Student: The target is an HTH marR-type domain-containing protein from the Terrabacteria group.

Target sequence: MVRNAEQVDRAPTADEGESIATLVFHVARDVRVALERQLSSHGITAQQASLARLLRAWERKKKPSPFQIAARLGTDGAGMTRLIDRLEAKGVVVRHVGGGDRRLITIELTDTGMAIAKKASPTFQSVNRQLLEGFTDHEVEHLTDMLHRLLKNARSLGEHD

Starting minibinder: SRSAKAFGKFLSRAKEIYKELLNGISKEEIFDKLMDSYMKYDLYFTEEQYDKASKVINYILSQ

Computed backbone of the complex, before any changes:
């Protein structure tokens, strides 16, 4: 049955009464679960793969500090330390202590870590592509804009004072 | 394509960040800006574009 022009003009709507915050939480959770399932053969979590994916673009001699990446992984310094401990135990990264200031710590990917990073990027890309299945380029552009607006508002929740 | 659009935006942003480096912002802030830009677009990159992005990032951080 062919839809008439009025039906084509109607924008998709959310289920009435459904919380946007709840939807965002569920989408994030299910994406993480899908990533963890697909990465399980490598023995790493989605968060560990996210770190490896970020570090892939940096040469080994460009050794970032843990806190330079902590906020981008949604963790504090203690959470980043635990993540780095786990990755070091798996041989994915090596930790370096700065010679001048002993509290300055930097991270280097091992050969194993780089191989995992290169495998992780296609997995993230596949999940992103599958998540967007059925969306037009126009819809993706609008969704991206709306999510940035939500992110700006969400950041404001923590910045009162 | 989404790949070409995303990579073009990454390069354009990287050029702006490089200009900011030349105007004296810290290497730590440059690193943060490059990471933010990379994370914004990298899920659309081809393997060739990943390699090029890595070269651009590491060139800027070497300055």

All structures and binding effects here are predicted, not measured.

Binder Asn58 rests on target Trp58 and Glu59 and hydrogen-bonds to the backbone of Ala57 and Glu59, while binder Ser62 makes no steady contact. Does mutating Asn58 to Gln and Ser62 to Val reduce binding?

Tutor: Yes, it reduces predicted binding, and no reliable pose emerges. The longer glutamine may overshoot those backbone partners, though the valine could also be responsible.

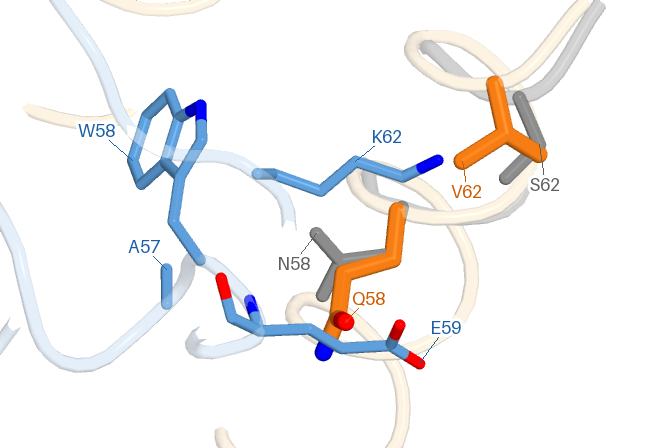
Asn58 to Gln and Ser62 to Val are overlaid on the earlier pose near target Trp58 and Glu59, with old side chains gray, new ones orange and target residues blue. These views use one predicted model apiece and draw its polar contacts as dashes; only those that persist from model to model count as bonds in the text.

Student: Binder Leu43 packs against target Arg53, Phe124 and Asn128, and binder Tyr44 grazes target Leu132 and its surroundings. How does Leu43 to Gln with Tyr44 to Asp stack up against the running best?

Tutor: Behind it in predicted binding, with the binder's placement uncertain. Both mutations put polar groups near a partly hydrophobic surface, probably a poor match.

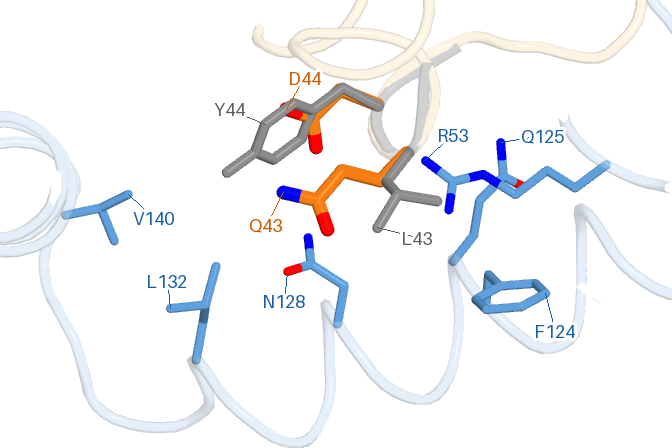
Leu43 to Gln and Tyr44 to Asp are overlaid on the earlier pose near target Phe124 and Leu132.

Student: Binder Ser54 touches target Ala57 and hydrogen-bonds to its backbone. How would Ser54 to Ile change the interaction?

Tutor: It would be expected to weaken it, and the model finds no convincing pose. Isoleucine lacks the hydroxyl and may be too bulky so near the target backbone.

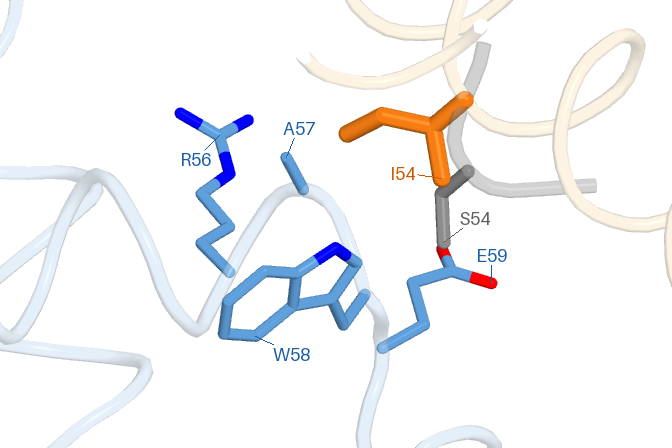
Ser54 to Ile is shown beside target Ala57 and Glu59.

Student: Binder Leu61 leans on target Lys62. Does Leu61 to Tyr weaken or strengthen the association?

Tutor: It strengthens it in the prediction and becomes the running best. Tyrosine keeps target Lys62 and also reaches Trp58. The broader ring plausibly covers more surface, outweighing the contact binder Met35 loses with target Ile69.

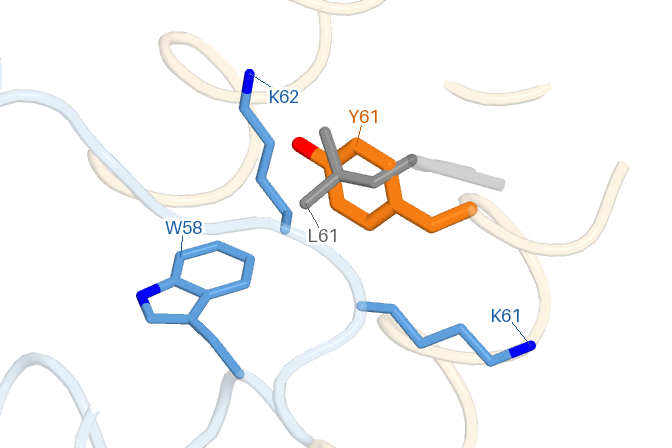
Leu61 to Tyr is shown with target Trp58, Lys61 and Lys62.

Student: Binder Phe31 sits against target Trp58, Pro64 and Gln68, while binder Asp36 and Asp42 form salt bridges with target Arg72 and Arg53, respectively. Can you tell me whether Phe31 to Asn, Asp36 to Phe and Asp42 to Arg damage the interface?

Tutor: Yes, predicted binding suffers badly, leaving no dependable pose. The variant removes aromatic packing and both acids and puts a positive charge by target Arg53; any of these could contribute.

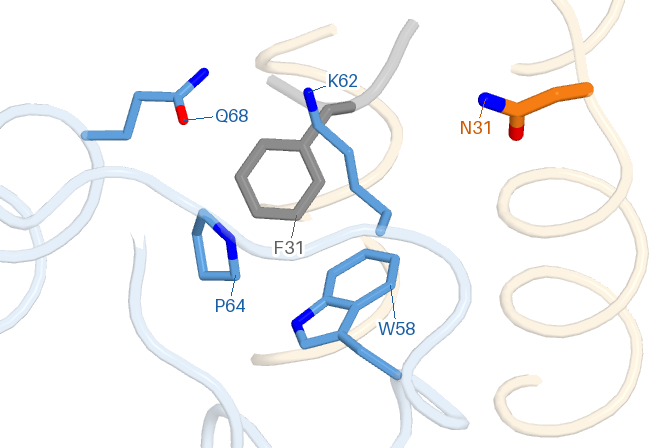
Phe31 to Asn is overlaid on the earlier pose near target Trp58, Pro64 and Gln68.

Student: Binder Tyr50 lies against target Arg56 and Gln125, hydrogen-bonding to the latter. Does Tyr50 to Leu reduce binding?

Tutor: No, it increases predicted binding, so it is carried forward. Leucine keeps only the Arg56 contact, but binder Asp51 gains a salt bridge with that arginine. Removing the ring may let the charges approach.

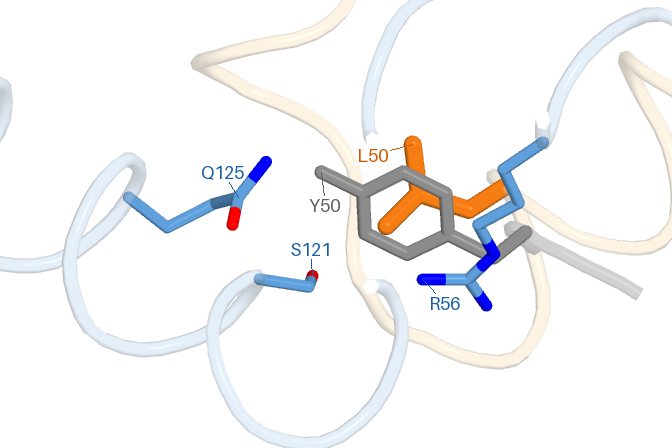
Tyr50 to Leu is shown with target Arg56, Ser121 and Gln125.

Student: Binder Phe45, in the loop between helices 2 and 3, just brushes target Gln125. How does Phe45 to Leu compare with the running best?

Tutor: Roughly level in predicted binding, so phenylalanine stays. Leu45 hydrogen-bonds to target Gln125 through its backbone, which needs no particular side chain. A new salt bridge from binder Lys5 to target Asp137 brings no clear benefit.

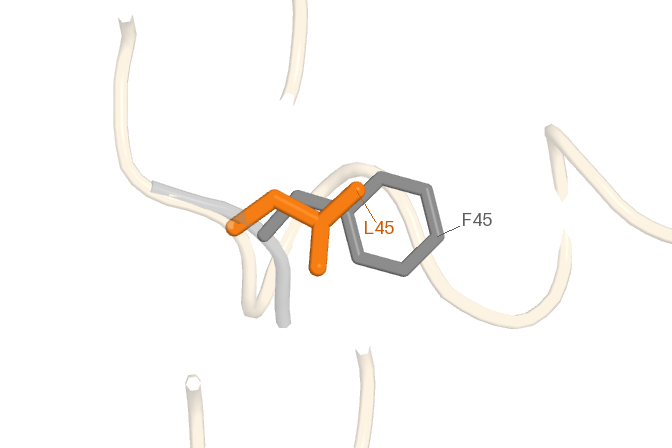
Phe45 to Leu is shown with no target residue near enough to draw.

Student: Binder Tyr38 rests on target Ala57. How would Tyr38 to Arg change the interaction?

Tutor: It would weaken it, by prediction. Arginine still touches Ala57 but sits close to target Arg56, where like charges may repel. Binder Asn58 also loses its hydrogen bond to the backbone of target Ala57.

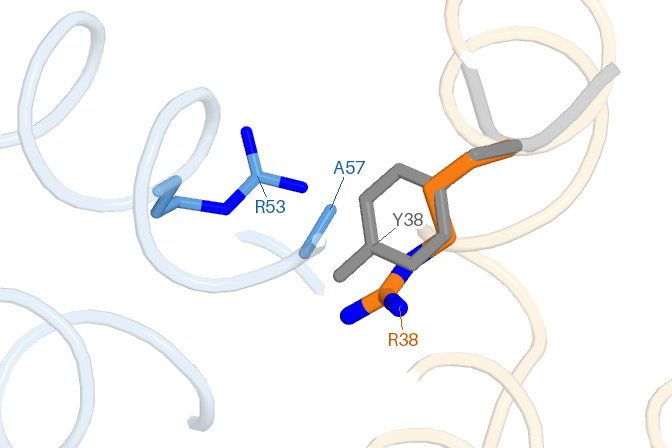
Tyr38 to Arg is shown with target Arg53 and Ala57.

Student: Binder Phe31 contacts target Trp58, Lys62, Pro64 and Gln68, and binder Met35 contacts target Leu54, Trp58 and Arg72. Does combining Phe31 to Met and Met35 to Val with Tyr38 to Arg weaken or strengthen the association?

Tutor: It strengthens the modelled association, and all three enter the running best. Met31 lies on target Trp58, Lys61 and Lys62, and Val35 on target Ala57 and Trp58. Arg38, still near target Arg56, now pairs with target Glu59. Binder Asp32 trades its salt bridge with target Arg72 for one with Lys62 and hydrogen-bonds to Trp58.

Since Arg38 alone was unfavorable, the smaller residues at 31 and 35 probably permit a new seating that accommodates it, though their separate roles are unknown.

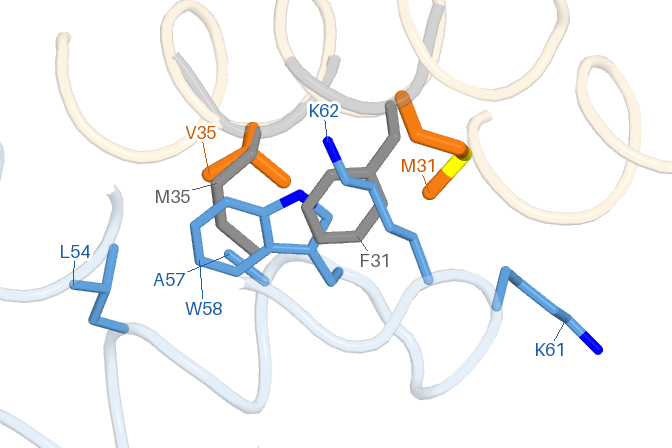
Phe31 to Met and Met35 to Val are shown near target Ala57, Trp58 and Lys62, with the old binder overlaid on the new pose.

Student: Binder Asp32 now hydrogen-bonds to target Trp58 and Gln68 and pairs with Lys62. Binder Asp42 pairs with target Arg53 and makes a backbone hydrogen bond to Gln125. Do Asp32 to Asn and Asp42 to Glu damage the interface?

Tutor: Yes, binding likely suffers. Glu42 preserves its predecessor's contacts, whereas Asn32 keeps only target Gln68. The lost charge at 32 is the likelier cause, although neither mutation is tried alone.

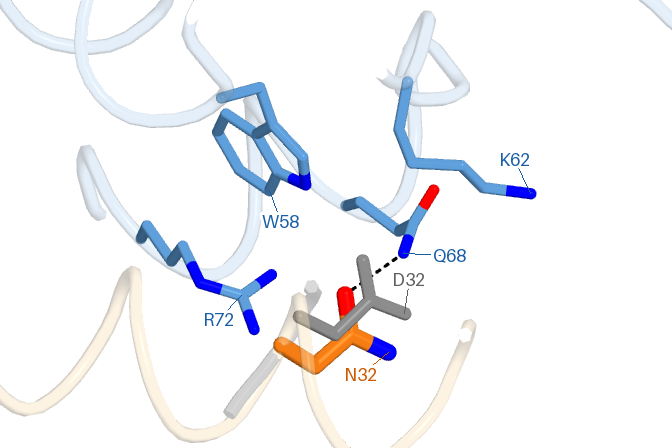
Asp32 to Asn is shown with target Trp58, Lys62, Gln68 and Arg72.

Student: Does binder Asp42 to Gly, at that same position facing target Arg53, reduce binding?

Tutor: Yes, predicted binding falls sharply, and the binder finds no settled position. Glycine cannot form the salt bridge and may also loosen helix 2.

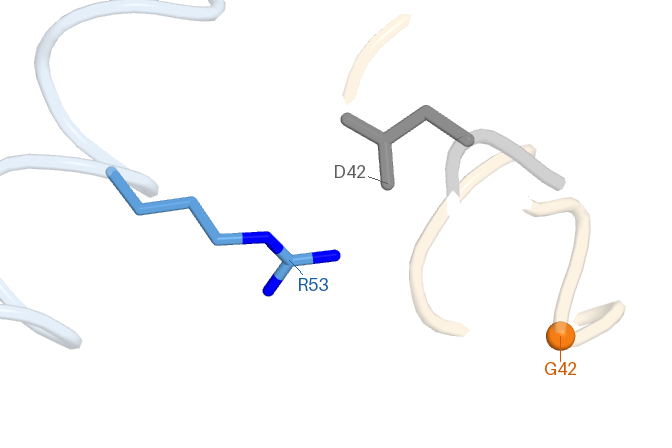
Asp42 to Gly is overlaid on the earlier pose beside target Arg53.

Student: Binder Arg38 touches target Ala57 and pairs with Glu59 near Arg56, while binder Leu50 now only skims target Ser121 and Gln125. How does Arg38 to Leu with Leu50 to Arg stack up?

Tutor: Ahead in predicted binding, making it the running best. Leu38 keeps the contact with target Ala57, and Arg50 takes over the salt bridge to target Glu59, packing against Arg56 despite their like charge. Binder Glu47 gains contacts with target Pro122 and Gln125. Perhaps position 50 serves Glu59 better while leucine suits the nonpolar alanine, but the gain belongs to the pair.

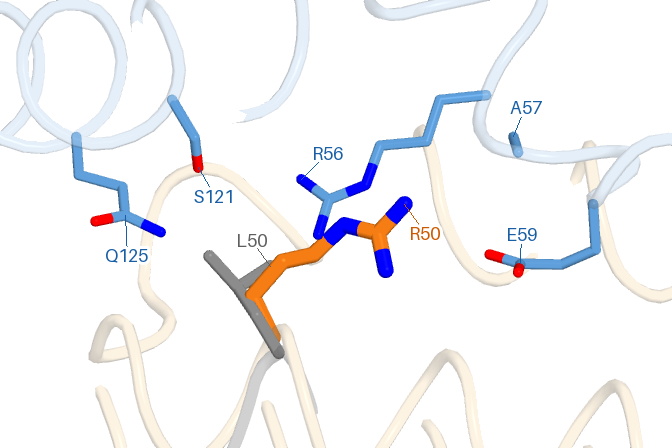
Leu50 to Arg is shown with target Arg56, Ala57 and Glu59.

Student: Binder Glu28 touches target Lys62, and binder Glu47 lies on target Pro122, hydrogen-bonding to Ser121 and Gln125. How would Glu28 to Val and Glu47 to Lys change the interaction?

Tutor: They would greatly weaken it in the model, which yields no trustworthy pose. Valine removes an acid beside a target lysine, and Lys47 cannot accept hydrogen bonds as glutamate does. Either could matter.

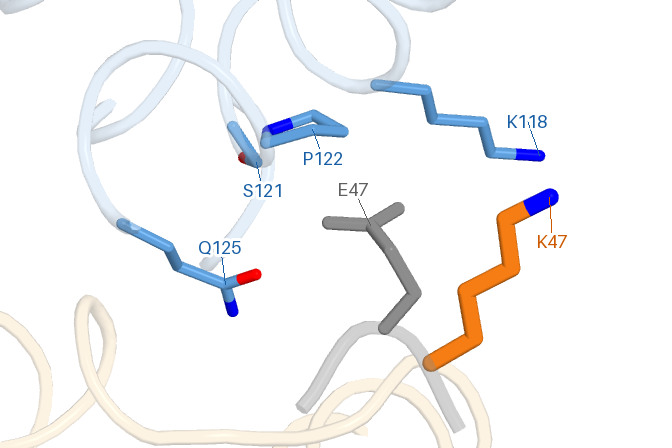
Glu47 to Lys is shown with target Lys118, Ser121, Pro122 and Gln125.

Student: Binder Asp36 still forms a salt bridge with target Arg72. Does Asp36 to Thr weaken or strengthen the association?

Tutor: It strongly weakens the predicted association, and the pose becomes uncertain. As a lone mutation, it suggests that this salt bridge is an anchor that a neutral hydroxyl cannot replace.

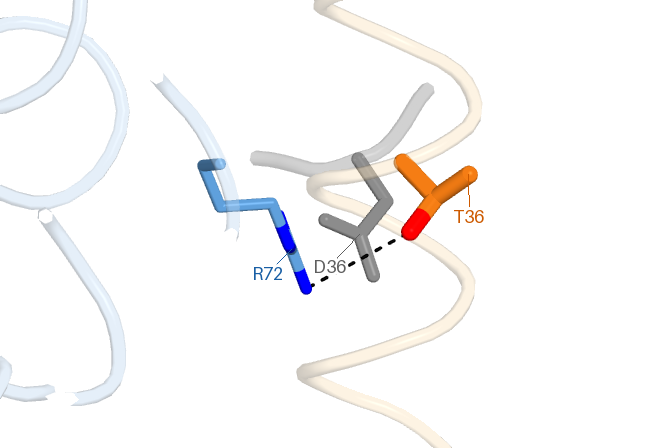
Asp36 to Thr is shown beside target Arg72.

Student: Binder Glu28 sits by target Lys62, and binder Val35 against target Ala57 and Trp58. Can you tell me whether Glu28 to Arg and Val35 to Ile damage the interface?

Tutor: Yes, binding is expected to suffer greatly, with no clear placement. Arginine may repel target Lys62, or isoleucine may crowd the new seating. Methionine fitted at 35 in the earlier arrangement, so size alone is an uncertain explanation.

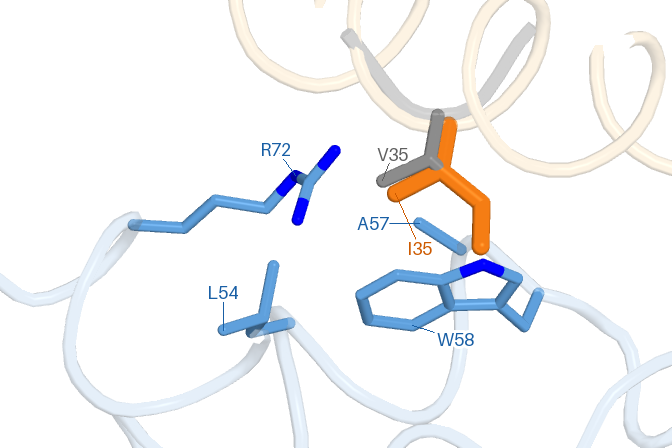
Val35 to Ile is overlaid on the earlier pose near target Leu54, Ala57 and Trp58.

Student: Binder Leu43 packs against target Arg53, Phe124 and Asn128, and the backbone of binder Phe45 hydrogen-bonds to target Gln125. Does Leu43 to Tyr with Phe45 to Tyr reduce binding?

Tutor: Yes, it reduces computed binding. Tyr43 keeps target Phe124 and Asn128 but loses Arg53, and Tyr45 only grazes target Gln125. Binder Glu47 leaves target Pro122 and Gln125 to pair with Arg56. The larger ring at 43 may displace this region, though Tyr45 could contribute.

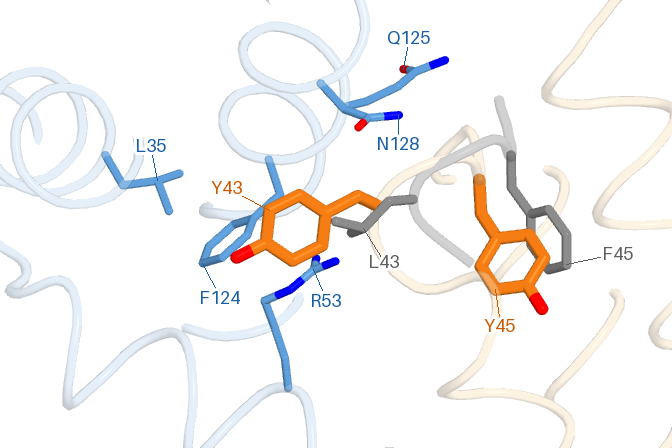
Leu43 to Tyr and Phe45 to Tyr are shown with target Arg53, Phe124, Gln125 and Asn128.

Student: Binder Met31 lies on target Trp58, Lys61 and Lys62, binder Leu43 in its site by target Phe124, and binder Ile57 on target Glu59. How does Met31 to Asp with Leu43 to Glu and Ile57 to Leu compare with the running best?

Tutor: Far behind in predicted binding, without a credible pose. Burying acids against target Trp58 and Phe124 is probably costly even with basic residues nearby. The effect of Leu57 cannot be separated out.

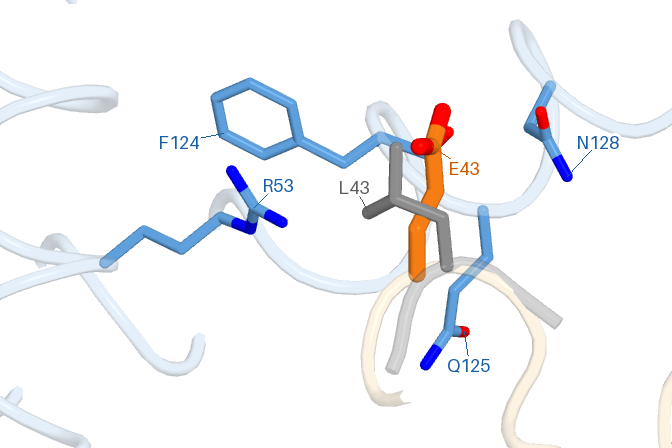
Leu43 to Glu is overlaid on the earlier pose near target Arg53, Phe124 and Asn128.

Student: Which design comes out best overall?

Tutor: The one carrying Phe31 to Met, Met35 to Val, Tyr38 to Leu, Tyr50 to Arg and Leu61 to Tyr. Its predicted binding is far better than the starting design's, and its interface is modelled with confidence.

Final sequence: SRSAKAFGKFLSRAKEIYKELLNGISKEEIMDKLVDSLMKYDLYFTEEQRDKASKVINYIYSQ

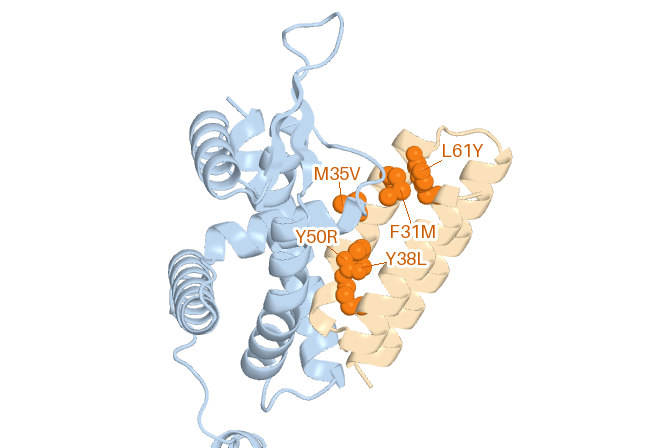
The final complex shows the target in pale blue, the binder in pale orange and the changed side chains as orange spheres.

Student: What does this target want from a binder?

Tutor: The predictions favor acids on binder helix 2 facing the target's basic residues. Single mutations give the clearest support to Asp36 opposite target Arg72 and Asp42 opposite target Arg53. Combined mutations suggest keeping Glu28 and Asp32 near target Lys62, as well as Glu47, on helix 3, by target Ser121 and Gln125.

They also favor moderately sized hydrophobic side chains: binder Met31, Val35 and Leu38 over target Ala57 and Trp58, and binder Leu43 against target Phe124. On helix 3, they prefer tyrosine at 61 by the target's lysine-bearing loop and compact polar residues at 54 and probably 58. Arg50, reaching target Glu59, does well in combination with Leu38. Loop position 45 tolerates phenylalanine or leucine.

The changes to avoid, on these predictions, are removing or reversing those acids, putting polar or charged groups at 31 or 43, and adding hydrophobic bulk at 54. Arginine near target Arg56 is favored only in variants where it also pairs with target Glu59.